# Mutating a nanobody against UPF0235 protein HZA04_10305

The target is UPF0235 protein HZA04_10305 from a Nitrospinota bacterium.

Target sequence: MKNWIKPVAGGAVLTCRVVPSASRSEIAGFTEEAVRIRIAAPPVDGKANAELERFLAKFLKVPKSAVAVVKGESGKLKKVMVAGIGPEELAKRLEEAK

Starting nanobody (both chains are numbered sequentially): QVQLQESGGGLVQAGGSLRLSCAASGSNYRFNVMGWYRQAPGKQRELVAHSTRAGKPHYADSVKGRFTISRDNAKNTVYLQMNSLKPEDTAVYYCNALYIADDDSATMYWGQGTQVTVSS

The two are predicted to dock like this:
Amino acid sequence: MKNWIKPVAGGAVLTCRVVPSASRSEIAGFTEEAVRIRIAAPPVDGKANAELERFLAKFLKVPKSAVAVVKGESGKLKKVMVAGIGPEELAKRLEEAK
Amino acid sequence: QVQLQESGGGLVQAGGSLRLSCAASGSNYRFNVMGWYRQAPGKQRELVAHSTRAGKPHYADSVKGRFTISRDNAKNTVYLQMNSLKPEDTAVYYCNALYIADDDSATMYWGQGTQVTVSS
């Protein structure tokens, strides 16, 4: 059971645990509750959120507009909406980073 | 029961403008995202724009610079100002809204759609 991905009509919502101020942005692991992601941006002025959106869009090969931080904007545990990919394909792409 | 109702569609000449509105009723939910998708005949439904509750907009490349999304959280209403319309903008436009509950369950609600037709 993977709690870090929730299906919605038209896409999925990810739970991401973000570690900011990293040297590079990367998938750092998985728990049942979150995808752990290192982010090469400081946690200020929305910079970490913007880099998270950019990184995930590039990693998942979807338009930047399809990825949005929708909850937890000021915390390290964030909900991210990804439009246009079903939850099974989304999980497959993320887990291929292992 | 959450219902989303679109309005403001219609027929317009190329180069013209329309303003779409979508009001959510049947709950006092604080929607995390409200936005717009569109579907032309024979095509897949595609994202046009969405706005987070804080008002951060996201736009498809095809509409960036021409369309502006905004929302009024007190009215649970999202707007799409569409300028410099082109025939390829012709589609049924659907409002949607994402609600994430305190238990992290997530639900996407969809409106019935409003037709936008841009003639040359």
């Amino acid at each position: 059971m993977k709690n870090w991905i929730k299906p919605v009509a038209g896409g999925a919502v990810l739970t991401c645990r973000v570690v900011p101020s990293a040297s590079r942005s990367e998938i750092a692991g998985f728990t049942e509750e979150a995808v752990r992601i290192r982010i090469a941006a400081p946690p200020v002025d929305g910079k970490a959120n913007a880099e998270l959106e950019r990184f995930l869009a590039k990693f998942l090969k979807v338009p930047k507009s399809a990825v949005a931080v929708v909850k937890g904007e000021s915390g390290k545990l964030k909900k991210v909406m990804v439009a246009g990919i079903g939850p099974e394909e989304l999980a497959k792409r993320l887990e291929e980073a292992k | 029961q959450v219902q989303l109702q679109e309005s403001g569609g219609g027929l317009v000449q190329a180069g013209g403008s329309l303003r779409l509105s979508c009001a959510a009723s049947g709950s006092n939910y604080r929607f995390n995202v409200m936005g717009w998708y569109r579907q032309a005949p024979g095509k897949q439904r595609e994202l046009v724009a969405h706005s987070t509750r804080a008002g951060k907009p996201h736009y498809a490349d095809s509409v960036k610079g021409r369309f502006t999304i905004s929302r009024d959280n007190a009215k649970n209403t999202v707007y799409l100002q569409m300028n410099s319309l082109k025939p390829e903008d012709t589609a049924v436009y659907y409002c949607n809204a994402l609600y994430i509950a305190d238990d992290d369950s997530a639900t996407m609600y969809w409106g019935q759609g409003t037709q936008v037709t841009v003639s040359s």

Every structure and effect described here is computed, and none rests on a binding measurement.

## D104G

The nanobody's D104, in CDR3, lies against the target's K79 and forms a salt bridge with it. Replacing it with glycine is expected to help, and this mutant becomes the parent sequence.

G104 only grazes the target's K6 and K79, but the nanobody settles into a different position. Its Y37 now hydrogen-bonds to the backbone of target A9, and its K56 to that of target V67, while its L47 and H50 let go of target S65. Glycine's flexibility may permit this arrangement, which seems worth more than the salt bridge.

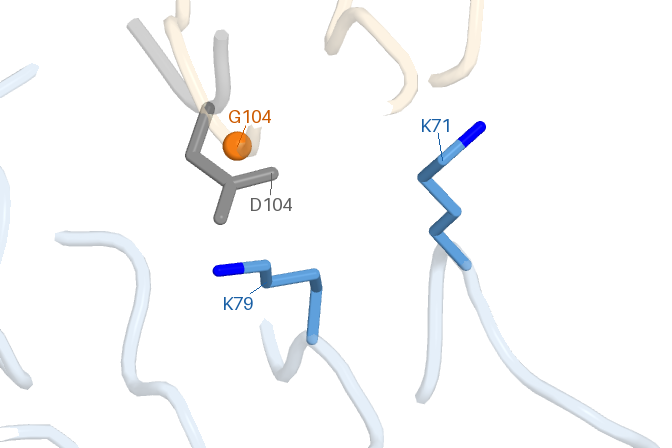
D104G near target K71 and K79, with the old side chain in gray, the new one in orange and target residues in blue. In every panel, a dashed line is a polar contact in that particular model; the description keeps to bonds found in a majority of the models.

## P57S

P57, in CDR2, makes only glancing contact with target S65. The predicted effect of serine here is negative, so the parent sequence stays.

S57 finds no lasting partner, and the nanobody moves, losing the backbone hydrogen bonds that its Y37 and K56 had gained. Proline's rigid ring may matter mainly for holding the neighboring K56 and H58 in place.

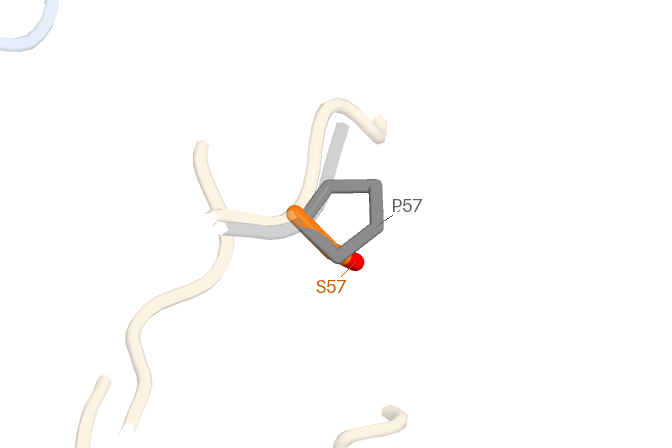
P57S, with the old nanobody overlaid on the new pose and no target residue near enough to draw.

## H58E

H58, also in CDR2, hydrogen-bonds to target S65 and rests against S65, A66 and A83. Glutamate is expected to hurt badly and is not kept.

E58 still touches S65, but it loses the hydrogen bond and brings a negative charge close to target E53. Repulsion and the loss of the ring's fit probably both contribute, and the nanobody is displaced.

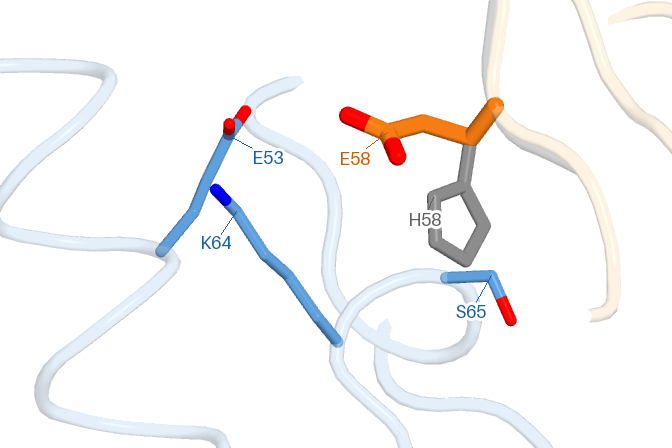
H58E beside target E53, K64 and S65, with the old nanobody overlaid on the new pose.

## D102Y

In CDR3, D102 forms a salt bridge with target K71. With tyrosine in its place, the predicted effect is strongly negative, and the mutant is discarded.

Y102 makes no stable contact, and the binding position changes at the expense of the nanobody's Y37 and K56 backbone bonds. The charge pair with K71 likely helps anchor the loop.

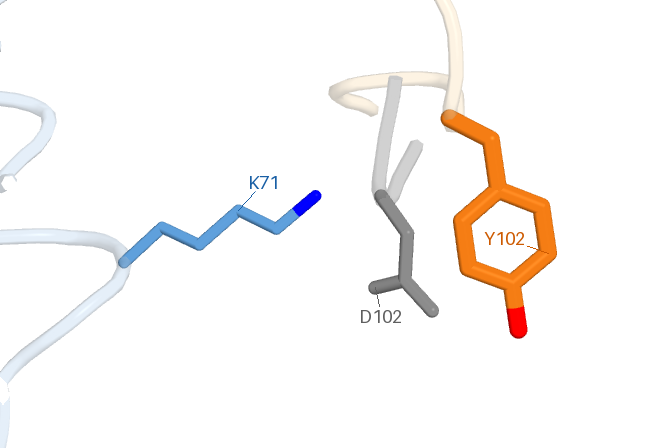
D102Y shown with target K71.

## A101L

A101, in CDR3, just brushes target K71. Leucine is expected to make little difference, and the parent sequence keeps alanine.

L101 reaches target K71 and K79 only lightly. The position appears to have room for a larger side chain but little for it to grip.

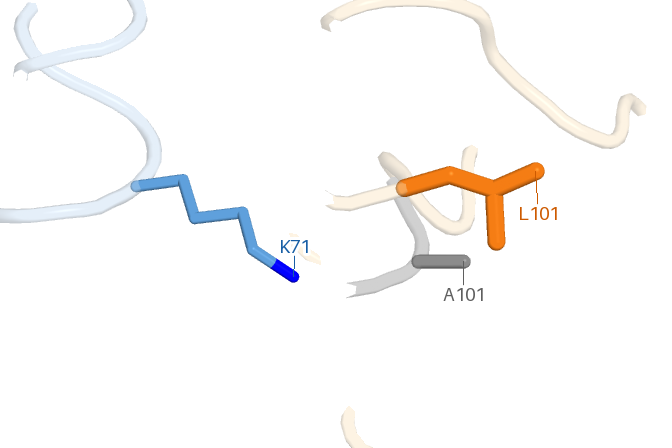
A101L shown with target K71.

## N32V/I100L

N32, in CDR1, hydrogen-bonds to the backbone of target V70. I100, in CDR3, lies against target K71 and K79 and bonds to K71 through its own backbone. Together these mutations are expected to hurt a great deal, and neither is kept.

V32 touches V70, and L100 touches target V13, K71 and K79, but both hydrogen bonds are gone and the nanobody shifts. Nonpolar contact seems a poor substitute for those bonds, though the blame cannot be divided between the mutations.

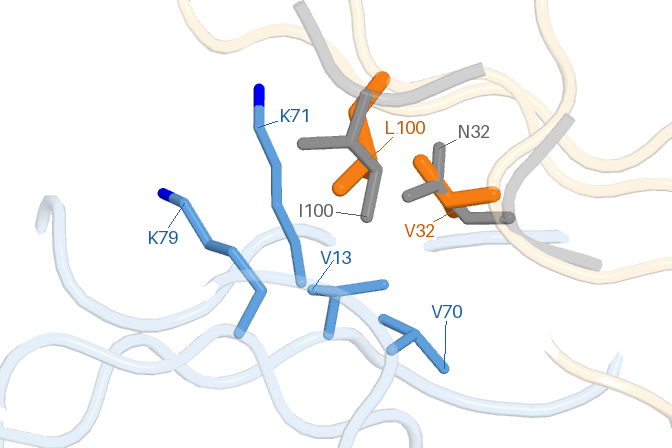
N32V/I100L among target V13, V70, K71 and K79.

## P57L

This mutant puts leucine in place of P57, which lightly touches target S65. The predicted effect is negative and large, so proline remains.

Like serine, leucine makes no lasting contact, and the nanobody again slips away from its Y37 and K56 backbone bonds. That a polar and a nonpolar replacement both do this suggests that proline's backbone constraint is what counts.

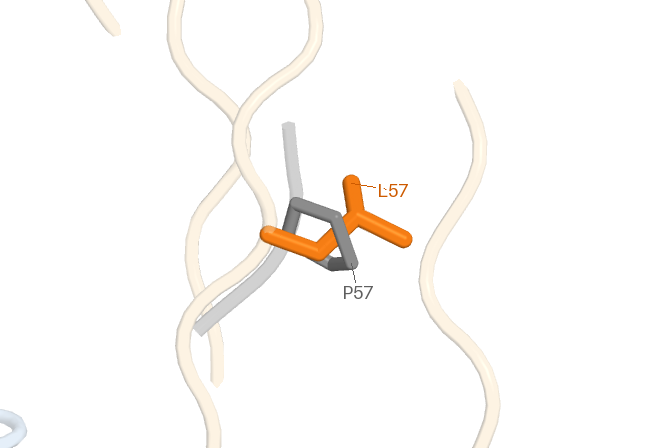
P57L, with the old nanobody overlaid on the new pose and no target residue within drawing range.

## I100M/D102K

Both of these CDR3 residues engage target K71, I100 by side-chain contact and a backbone bond, and D102 by a salt bridge. The double mutant is expected to hurt severely and is set aside.

M100 keeps the backbone bond, but its side chain lies against target V13 and K79 and no longer K71. K102 hardly reaches K71 and now shares its charge. Losing the salt bridge is a plausible cause, as with D102Y, but methionine may contribute.

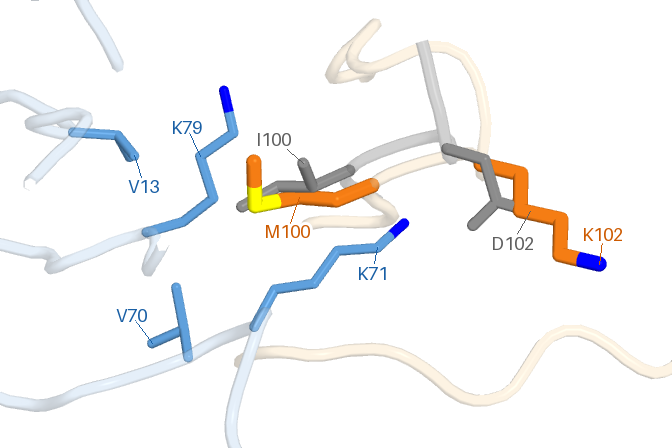
I100M/D102K with target V13, V70, K71 and K79.

## P57V/I100P

P57 skims target S65, while I100 contacts target K71 and K79. Changing both has a strongly negative predicted effect, and the parent sequence is unchanged.

V57 still skims S65. P100 holds on to K71, backbone bond included, but loses K79. The cost could come from loosening CDR2, from constraining CDR3 and giving up that contact, or from both.

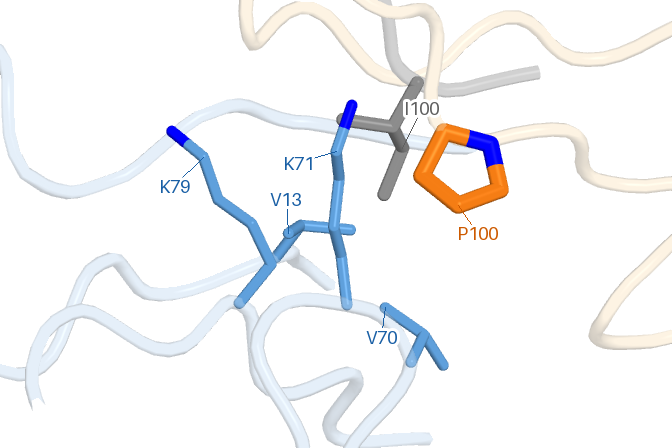
The I100P mutation with target V13, V70, K71 and K79.

## H58R/I100V

H58 bonds to target S65 and touches A66 and A83, and I100 spans target K71 and K79. This pair is expected to hurt and is not carried forward.

R58 gains a salt bridge with target E53 but loses the S65 hydrogen bond and both alanine contacts. V100 keeps K71 but not K79, and the nanobody moves. A complementary charge apparently fails to repay these combined losses.

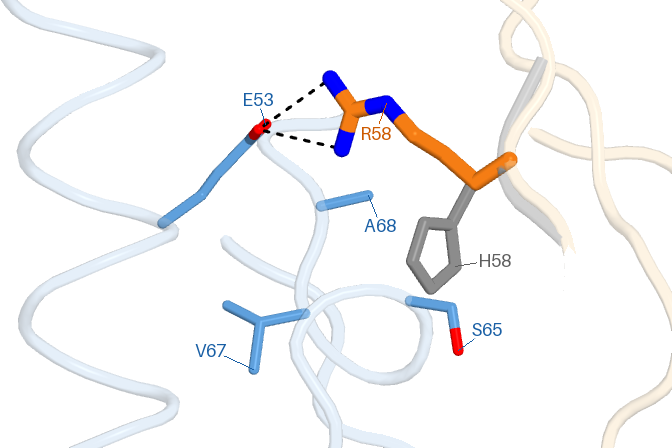
The H58R mutation near target E53, S65, V67 and A68, with the old nanobody overlaid on the new pose.

## L98D

L98, in CDR3, makes faint contact with target V8 and V13. The predicted effect of aspartate is positive, so L98D joins D104G in the parent sequence.

D98 sits against V8. The nanobody's I100 trades side-chain contact with target K71 and K79 for V70, its D102 adds a backbone hydrogen bond to K79, and its V33 regains target M81. A charge beside valine is not an obvious advantage, so the benefit may come from these indirect adjustments.

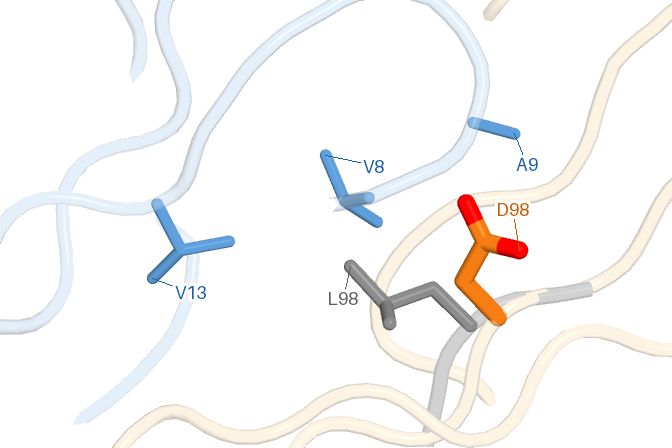
L98D beside target V8, A9 and V13.

## D103V

D103, in CDR3, lies at the edge of contact with target N3, K6, T15 and K79. Valine is expected to hurt, and aspartate is retained.

V103 has no consistent partner, and the nanobody's A106 loses touch with target V8. Even without a salt bridge, aspartate may benefit from the nearby lysines, an attraction that valine cannot offer.

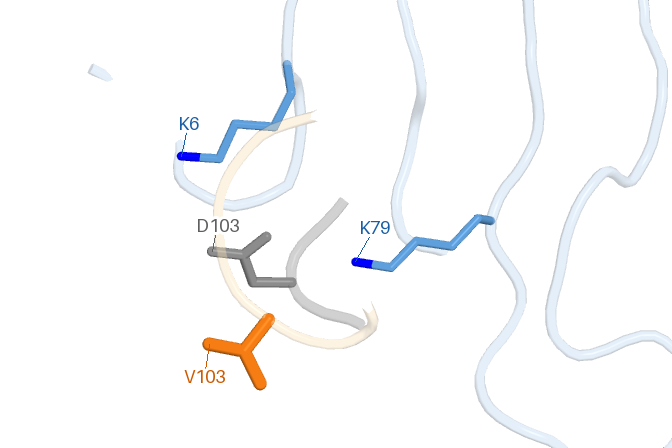
D103V with target K6 and K79.

## D98L/M108E

D98 rests against target V8, and M108, further along CDR3, against V8 and A9. Restoring leucine at 98 while placing glutamate at 108 is expected to help. The parent sequence now differs from the start by D104G and M108E.

L98 touches V8, and the nanobody's I100 returns to target K71 and K79. E108 preserves methionine's contacts and adds a hydrogen bond to the A9 backbone. This mutant also outranks the earlier D104G parent, from which it differs only at 108, so glutamate earns credit, probably through that bond.

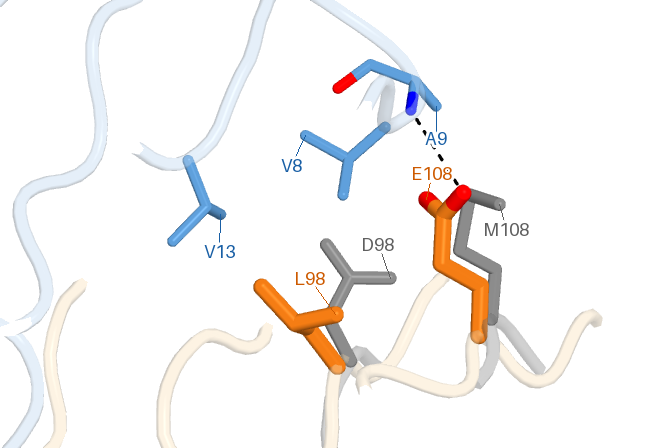
D98L/M108E beside target V8, A9 and V13.

## K56N/I100V

K56, in CDR2, forms a salt bridge with target E53, bonds to the backbone of K64 and V67, and touches A68. I100 lies against target K71 and K79. The predicted effect of this pair is negative, and it is dropped.

N56, shorter and uncharged, keeps none of lysine's contacts, whereas V100 keeps those of isoleucine. This points toward K56N as the main cost, although neither mutation is tested alone.

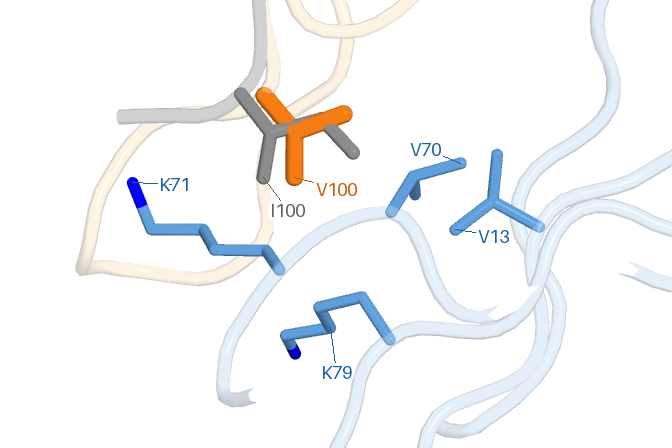
The I100V mutation with target V13, V70, K71 and K79.

## I100Y/A106V

I100 contacts target K71 and K79, and A106, also in CDR3, grazes target K6. These mutations are expected to hurt substantially, so the parent sequence stands.

Y100 keeps the existing contacts and adds target V13, while V106 still only grazes K6. The contacts do not explain the result, though the bulky ring may fit awkwardly.

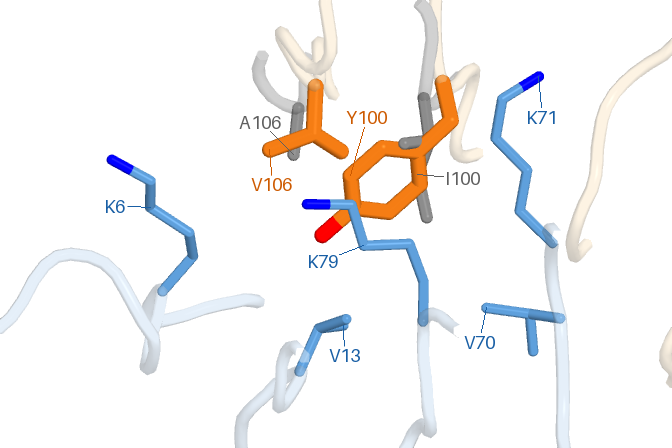
I100Y/A106V among target K6, V13, V70, K71 and K79.

## A106I

Here A106, with its light touch on target K6, changes alone to isoleucine. The predicted effect is roughly neutral, and the mutation is not adopted.

I106 nestles against target K6, V8 and V13, so more contact need not mean a better design. Tolerance of a branched residue here also hints that tyrosine was the problem in I100Y/A106V.

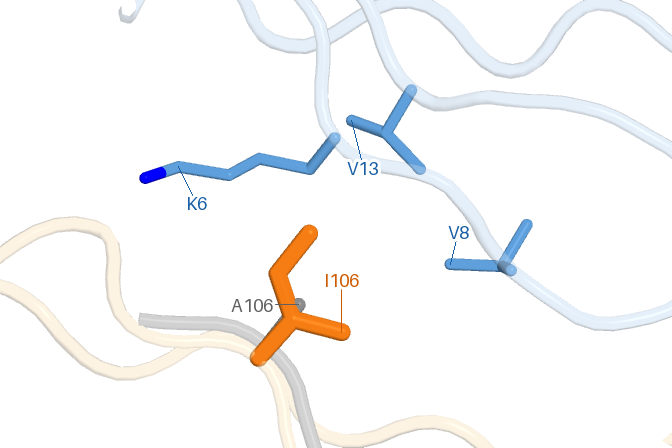
A106I beside target K6, V8 and V13.

## S105Q

S105, in CDR3, has only marginal contact with target K6. Glutamine is expected neither to help nor to hurt appreciably, and serine stays.

Q105 forms no persistent contact. This position probably faces mostly solvent, where either polar side chain is comfortable.

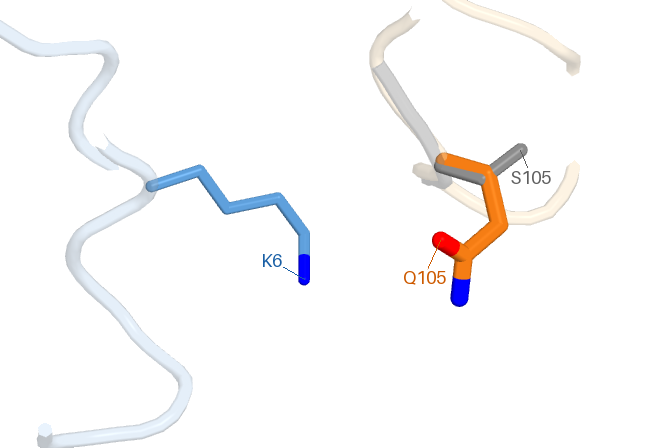
S105Q shown with target K6.

## E108G

E108 lies against target V8 and A9 and hydrogen-bonds to the A9 backbone. Glycine is expected to hurt sharply and is rejected.

G108 loses the bond and scarcely reaches either residue. The nanobody shifts, its Y37 no longer resting on A9 and its H50 leaving target M81. A side chain long enough to cover V8 and A9, as both methionine and glutamate do, seems to steady the wider interface.

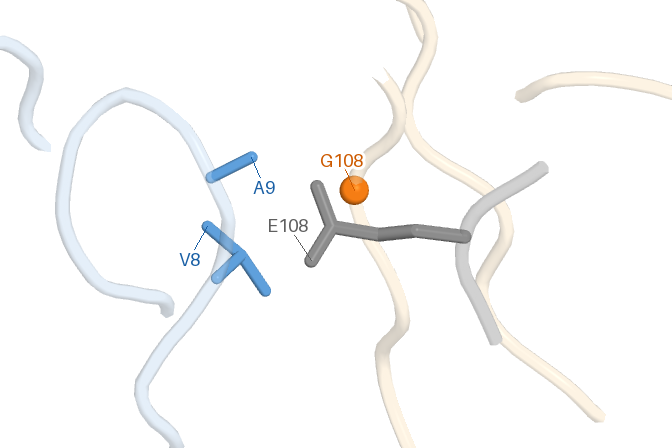
E108G beside target V8 and A9.

## What the predictions favor

The best design overall carries D104G and M108E. It is predicted to be far better than the starting nanobody, and its interface is modelled with confidence.

Final sequence: QVQLQESGGGLVQAGGSLRLSCAASGSNYRFNVMGWYRQAPGKQRELVAHSTRAGKPHYADSVKGRFTISRDNAKNTVYLQMNSLKPEDTAVYYCNALYIADDGSATEYWGQGTQVTVSS

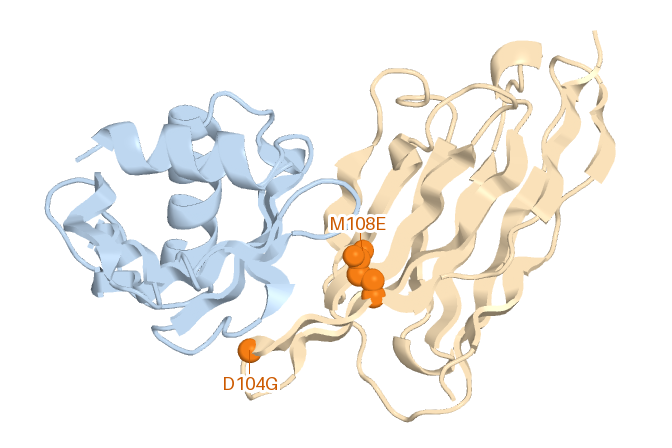
The final complex, with the target in pale blue, the nanobody in pale orange and the side chains that differ from the start as orange spheres.

The predictions favor hydrogen bonds to the target's exposed backbone, supported by well-placed charges. At the target's V8–G10 loop, the nanobody's Y37 and E108 supply both hydrogen bonds and close contact, with L98 and W110 alongside. Position 108 favors a long side chain that can also accept a hydrogen bond.

Around target E53 and K64–A68, the preferred CDR2 residues are lysine at 56 for charge and reach, proline at 57 probably for shape, and histidine at 58 for its fit against S65. Nearby, the nanobody's N32 bonds to the backbone of target V70, its V33 touches the same residue, and its H50 covers target M81.

Near target K71 and K79, the predictions favor aspartate at nanobody positions 102 and 103, and glycine at 104. Isoleucine is the safest choice at 100, although its replacements are only tested in pairs. Larger residues at 101, 105 and 106 bring no clear gain.

The changes to avoid are an acidic residue at 58 facing target E53, replacement of the nanobody's P57, loss of its charge pairs at 56 and 102, and removal of the side chain at 108.